Exploring a minibinder interface by mutation

The target is probable N-acetyl-alpha-D-glucosaminyl L-malate deacetylase 2 from Bacillus anthracis.

Target sequence: MKNERHVLIVFPHPDDESYCVAGTILAYTQRNVPLTYVCLTLGEMGRAMGNPPFATRESLYAIREKELKRATNILGIKDLRMMGYRDKTLEFETPGELRRVIQKCVEELNPSLVISFYPGYAVHPDHDATGEAVAEALATIPENKRPTFYAVAFANNHEAEIGPPHVKNEVKEYVPKKLEALQAHASQFATKVTELKREYEDGVTETVEWLEREPFWIYPFKDKNK

Starting minibinder sequence: SRRERFRRDFSRLSPEDQREFLEAVRAFRRAAGEDSDDSDEDFLLRSSSVMFNFLQFMYDNPSLQPLLKRYMKAAGINYKIQMPYILNQ

Here is the predicted structure of the unmutated complex.
Amino acid sequence: MKNERHVLIVFPHPDDESYCVAGTILAYTQRNVPLTYVCLTLGEMGRAMGNPPFATRESLYAIREKELKRATNILGIKDLRMMGYRDKTLEFETPGELRRVIQKCVEELNPSLVISFYPGYAVHPDHDATGEAVAEALATIPENKRPTFYAVAFANNHEAEIGPPHVKNEVKEYVPKKLEALQAHASQFATKVTELKREYEDGVTETVEWLEREPFWIYPFKDKNK
Amino acid sequence: SRRERFRRDFSRLSPEDQREFLEAVRAFRRAAGEDSDDSDEDFLLRSSSVMFNFLQFMYDNPSLQPLLKRYMKAAGINYKIQMPYILNQ
């Protein structure tokens, strides 16, 4: 993995960081690379309430805040920013609002790398809205000063449209901590983590691939002459 | 475009699965009290949220889960790992 000056991660929901990029985060934080995680919501409209349930619609925001703090501690994240936007509403924010928030973070931190979702290829409306806001914020920076944008995308058909991943981080050494960070999101993943651990021990190919490798696309910015 | 991607993914379904998919859309529209003159395609593409809510509708109905799995395969979305994470957000 390349040395970075500062890594900025922008995701909409508590657990996105542990699900998508936990091993990559650990690789940076254990090398003392400065890393900031901006989490836009507290996932308060999430449908999982624990298994068996231990949250309610009214209590979920507070539970997920605690879970997020526990997960980020496991991941070695020292700079967690919870922005207080409403879950399931990001696509309906005032035009430019999220872009300006991200622009301020980039101006403050001067990151060399930004990680978020690939606009249009992350399925959930909040994922796509977050990725779009990141892309818009970074597009305002001249190419020679713009941070690299590692974008997370889902599904095999997206590779037919945006190509194969440009980067696959090998994170096998971090798998125990990835599973621990996922477990910290107990309302969302505690039962799933038990299953993932069993499948990993059994060598289930899909599970091994998902835990040991974290793929990214380098987002292709376009200037007005293209 | 979202429309071009939807048409591409939908075209990868068998004719029988295409009929079942449209029947599921009509069931979703009935459950939501939605009775506009829009075609099923225009309804689904009204926003990213409408399409997403429809996928959640299929996920929540055990009889529709086999169809959802075939559609997700046609769209290239991983059922085992990605689908539960995405659809429960």

All structures and outcomes here are computed predictions, and none has been tested by experiment.

Is the binder mutation Q89H deleterious to binding of the target?

Result: Yes, it is predicted to be deleterious. Q89, in the loop that ends the binder, hydrogen bonds to target H13, D16 and H127. Histidine keeps the H13 bond and adds one to target D15, but loses those to D16 and H127. A flexible amide may suit this polar pocket better than a rigid ring. The starting design remains the parent, the best so far and the base for the next mutation.

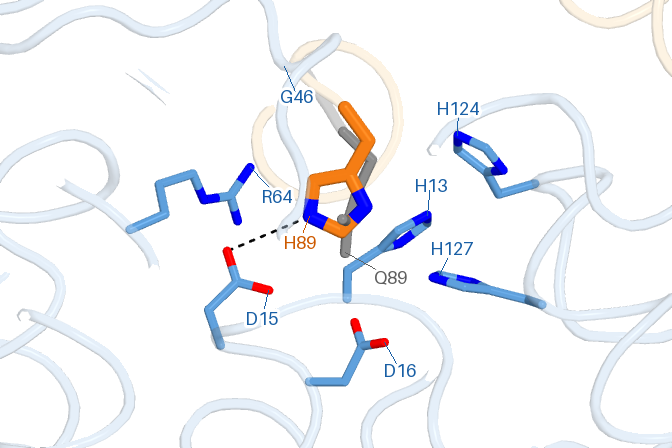
Q89H near target H13, D15, D16 and H127, with the old side chain in gray, the new one in orange and target residues in blue. In every panel, a dashed line is a polar contact in that particular model; the discussion ignores those that don't recur across predictions.

Does S49I compromise recognition of the target?

Result: Yes, predicted recognition is compromised. S49, in binder helix 4, hydrogen bonds to target E91. Isoleucine has no hydroxyl and instead rests against target P125, which binder S48 stops touching. The nonpolar contact seems a poor exchange for the hydrogen bond, and the parent keeps serine.

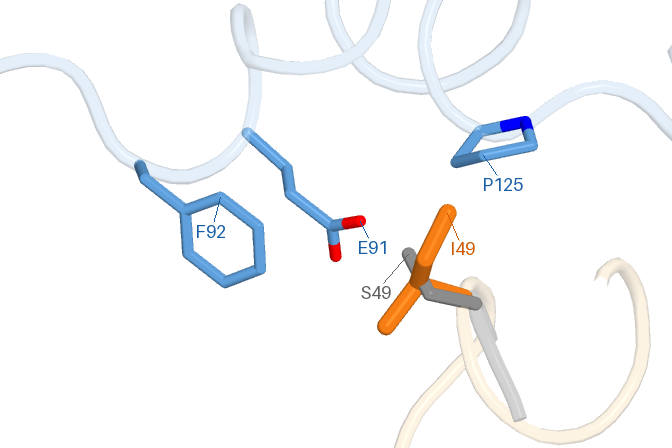
S49I beside target E91, F92 and P125.

True or false: relative to the parent, F52Y would favor binding to the target.

Result: True, predicted binding improves. F52, also in binder helix 4, lies against target V123, H124 and P125. Tyrosine keeps H124 and P125 but leaves V123. Its hydroxyl may suit the partly polar surroundings, but no new hydrogen bond appears, so the contacts do not explain the gain. This design becomes the parent.

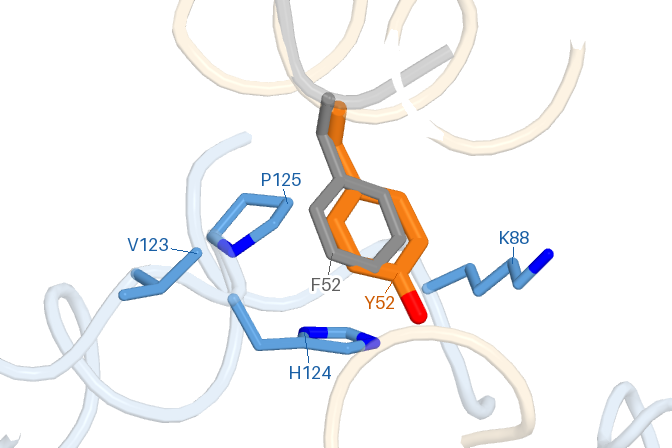
F52Y with target K88, V123, H124 and P125.

Is Q56V deleterious to binding?

Result: Probably, although the prediction is uncertain. At this position in binder helix 4, glutamine and valine both touch target R47, so the contacts offer no clear cause. Valine branches close to the backbone and tends to suit helices less well, which might matter here. Glutamine stays.

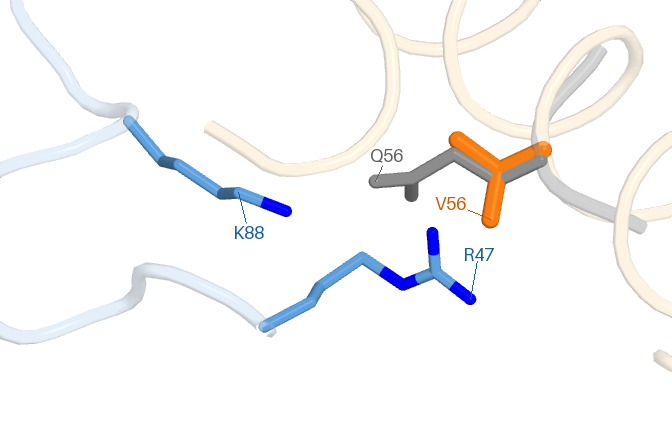
Q56V next to target R47 and K88.

Does G76L compromise recognition of the target?

Result: Yes, predicted recognition is severely compromised. G76 sits in the loop between binder helices 5 and 6, where its backbone hydrogen bonds to that of target N156. With leucine, the binder can no longer be placed reliably on the target. Glycine probably permits a turn or close approach that a bulky residue cannot, and the parent retains it.

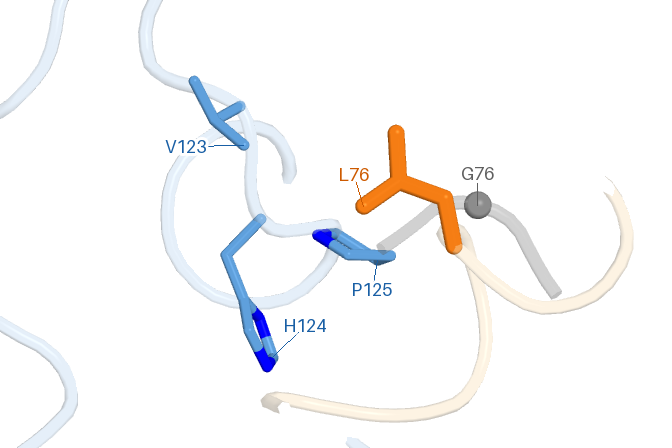
G76L with the old binder overlaid on the new pose, alongside target V123, H124 and P125.

True or false: relative to the parent, Y85F would favor binding.

Result: False; predicted binding is about the same. Y85, in binder helix 6, hydrogen bonds to target D16 and nestles against Y19, H127 and F154. Phenylalanine loses the bond and the H127 contact, but touches target D16, Y19, F154 and F189. The hydroxyl appears dispensable, or the new packing offsets its loss. The parent is unchanged.

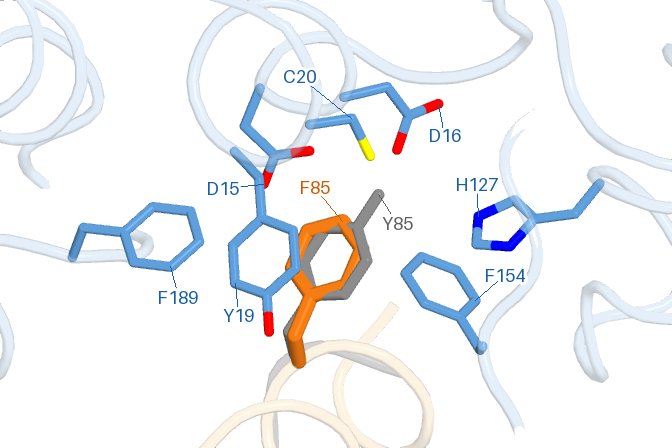
Y85F among target D16, Y19, H127, F154 and F189.

Is Q82Y deleterious to binding of the target?

Result: No; it is predicted to be advantageous. In the parent, Q82 of binder helix 6 touches target F154. Tyrosine keeps that contact and also leans on target Y19, while binder K80 gains a salt bridge with target E206. Engaging Y19 through the side chain may account for the improvement. Q82Y joins F52Y in the parent.

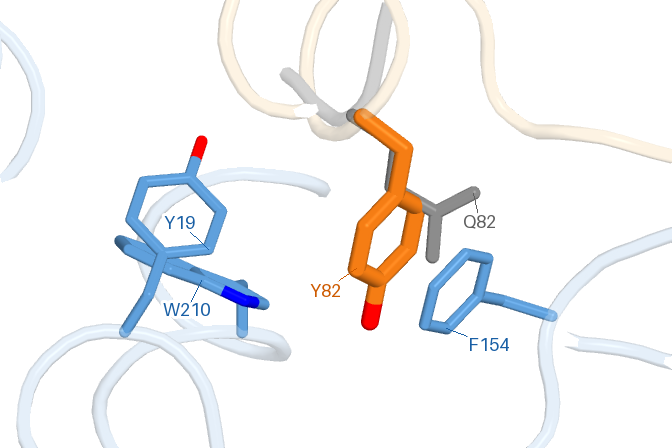
Q82Y beside target Y19, F154 and W210.

Does Q89H compromise recognition when made on this new parent?

Result: Yes, predicted recognition again suffers. Binder Q89 now hydrogen bonds to target H13, D15, D16 and H127. Histidine preserves all but the D16 bond and adds packing against target H124 and H127. The D16 bond is lost in both histidine designs, which suggests that it matters. Glutamine is retained.

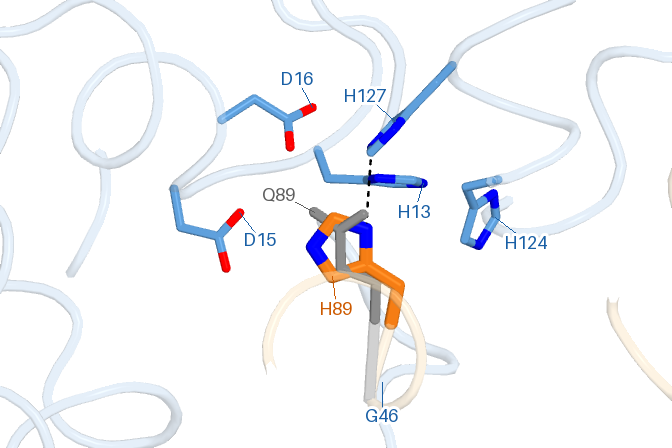
Q89H among target H13, D15, D16, H124 and H127.

True or false: relative to the parent, Y82D would favor binding.

Result: False; modelled binding is essentially unaffected. Binder Y82 lies against target Y19 and F154, whereas aspartate hydrogen bonds to Y19 and still touches F154. Since such different residues fare alike, a side-chain contact with Y19 may matter more than an aromatic ring. The parent keeps tyrosine.

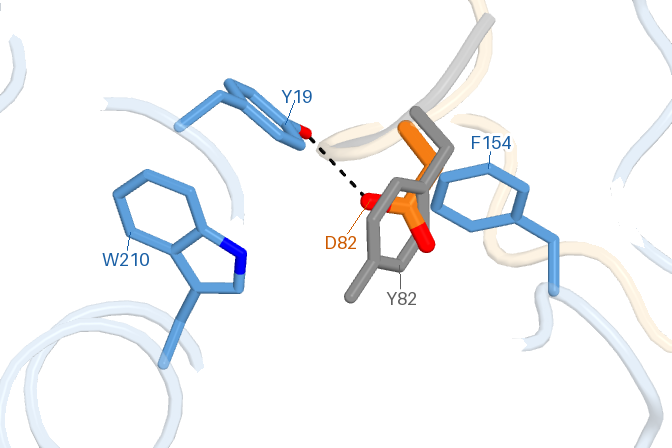
Y82D with target Y19, F154 and W210.

Is A75S deleterious to binding?

Result: No, it is predicted to be neutral. A75, at the end of binder helix 5, makes backbone hydrogen bonds with target N156 and N157. Serine only grazes target A155 and N157. The contacts do not explain why this costs so little, though those bonds may simply be dispensable. The mutation is not carried forward.

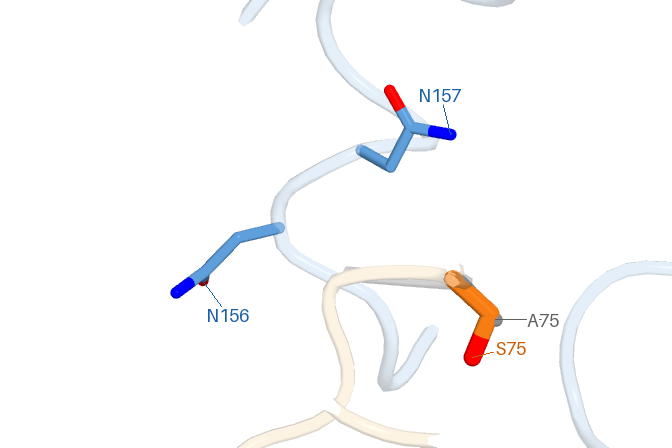
A75S near target N156 and N157.

Does A74Y compromise recognition of the target?

Result: No, predicted recognition hardly changes. The backbone of A74, in binder helix 5, hydrogen bonds to target N157. Tyrosine loses that bond and merely brushes target H158, while binder R8 switches its salt bridge from target E161 to E159. The large ring seems to find no pocket to fill, and alanine stays.

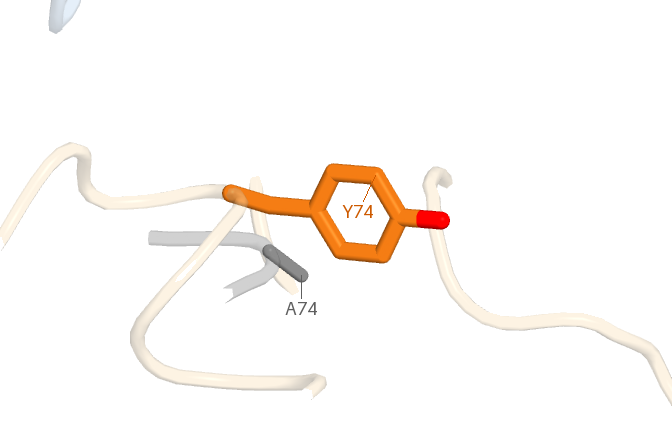
A74Y, with no target residue close enough to be drawn.

True or false: relative to the parent, Y85W would favor binding to the target.

Result: True, binding is predicted to improve. In this parent, binder Y85 hydrogen bonds to target D16 and touches Y19, C20 and H127. Tryptophan bonds to target D15 instead, keeps the other contacts and also presses against D16, F154 and F189. Phenylalanine reaches F189 too without benefit, so the gain plausibly comes from a larger ring that fills the pocket while still donating a hydrogen bond. This design becomes the parent.

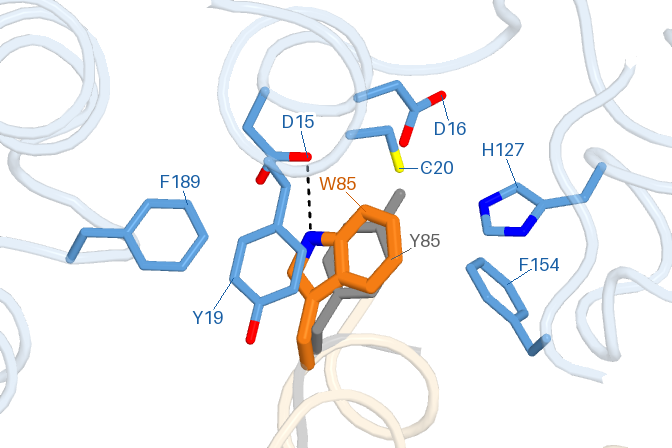
Y85W among target D15, D16, Y19, C20, H127, F154 and F189.

Is K73N deleterious to binding?

Result: No, the prediction is neutral. Neither lysine nor asparagine makes a lasting contact with the target from this position in binder helix 5, which probably explains why removing the charge matters little. The parent keeps lysine.

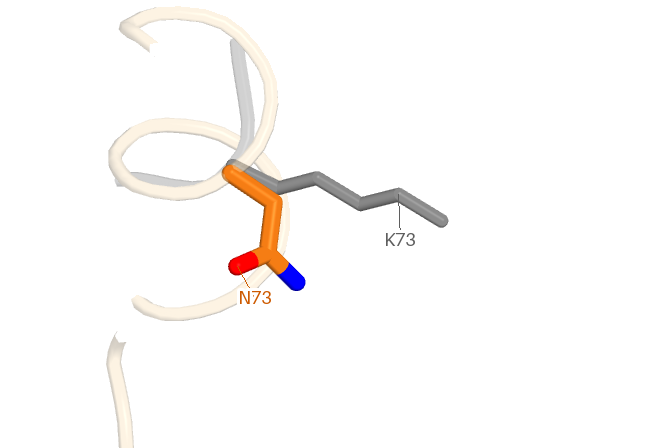
K73N, with no target residue near enough to show.

Does I86L compromise recognition of the target?

Result: No, modelled recognition is about the same. I86, in binder helix 6, sits against target V123, H124 and F154. Leucine loses H124 but keeps V123 and F154, suggesting that this nonpolar patch accepts either branching pattern. Isoleucine stays.

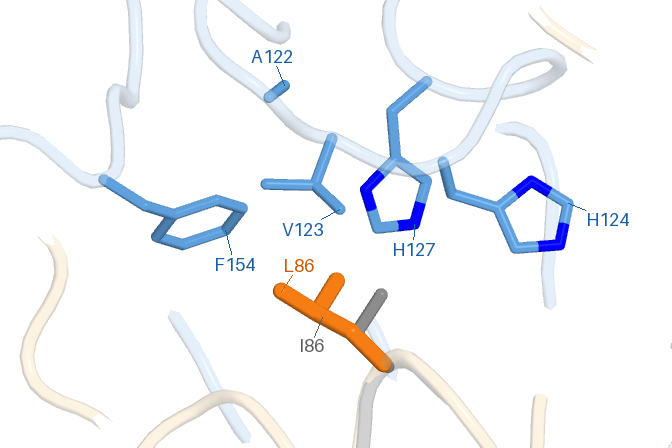
I86L beside target V123, H124 and F154.

The best design overall carries F52Y, Q82Y and Y85W. It is predicted to bind far better than the starting design, and its interface is modelled with confidence.

Final sequence: SRRERFRRDFSRLSPEDQREFLEAVRAFRRAAGEDSDDSDEDFLLRSSSVMYNFLQFMYDNPSLQPLLKRYMKAAGINYKIYMPWILNQ

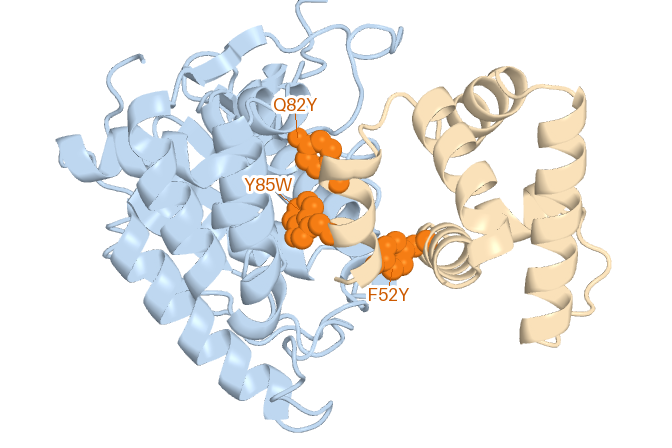
The whole final complex, with the target in pale blue, the binder in pale orange and the side chains of F52Y, Q82Y and Y85W as orange spheres.

The predictions favor a binder that fills the target's pocket from helix 6 and the chain's end. They prefer tryptophan at binder position 85, hydrogen bonded to target D15 amid aromatic residues, and glutamine at 89, bonded to target H13, D15, D16 and H127. Position 82 appears to need a side chain that engages target Y19, whether tyrosine or aspartate, while 86 accepts isoleucine or leucine. In binder helix 4, the predictions favor tyrosine at 52 and a small hydrogen-bonding serine at 49, facing target E91. Salt bridges from binder R8, D60 and K80 to target E161, R47 and E199, respectively, also span the modelled interface, though their importance is untested.

The mutations tried at binder positions 73 to 75 make little difference, but the predictions strongly favor keeping glycine at 76. Leucine there is the chief thing to avoid, followed by histidine at 89, isoleucine at 49 and probably valine at 56.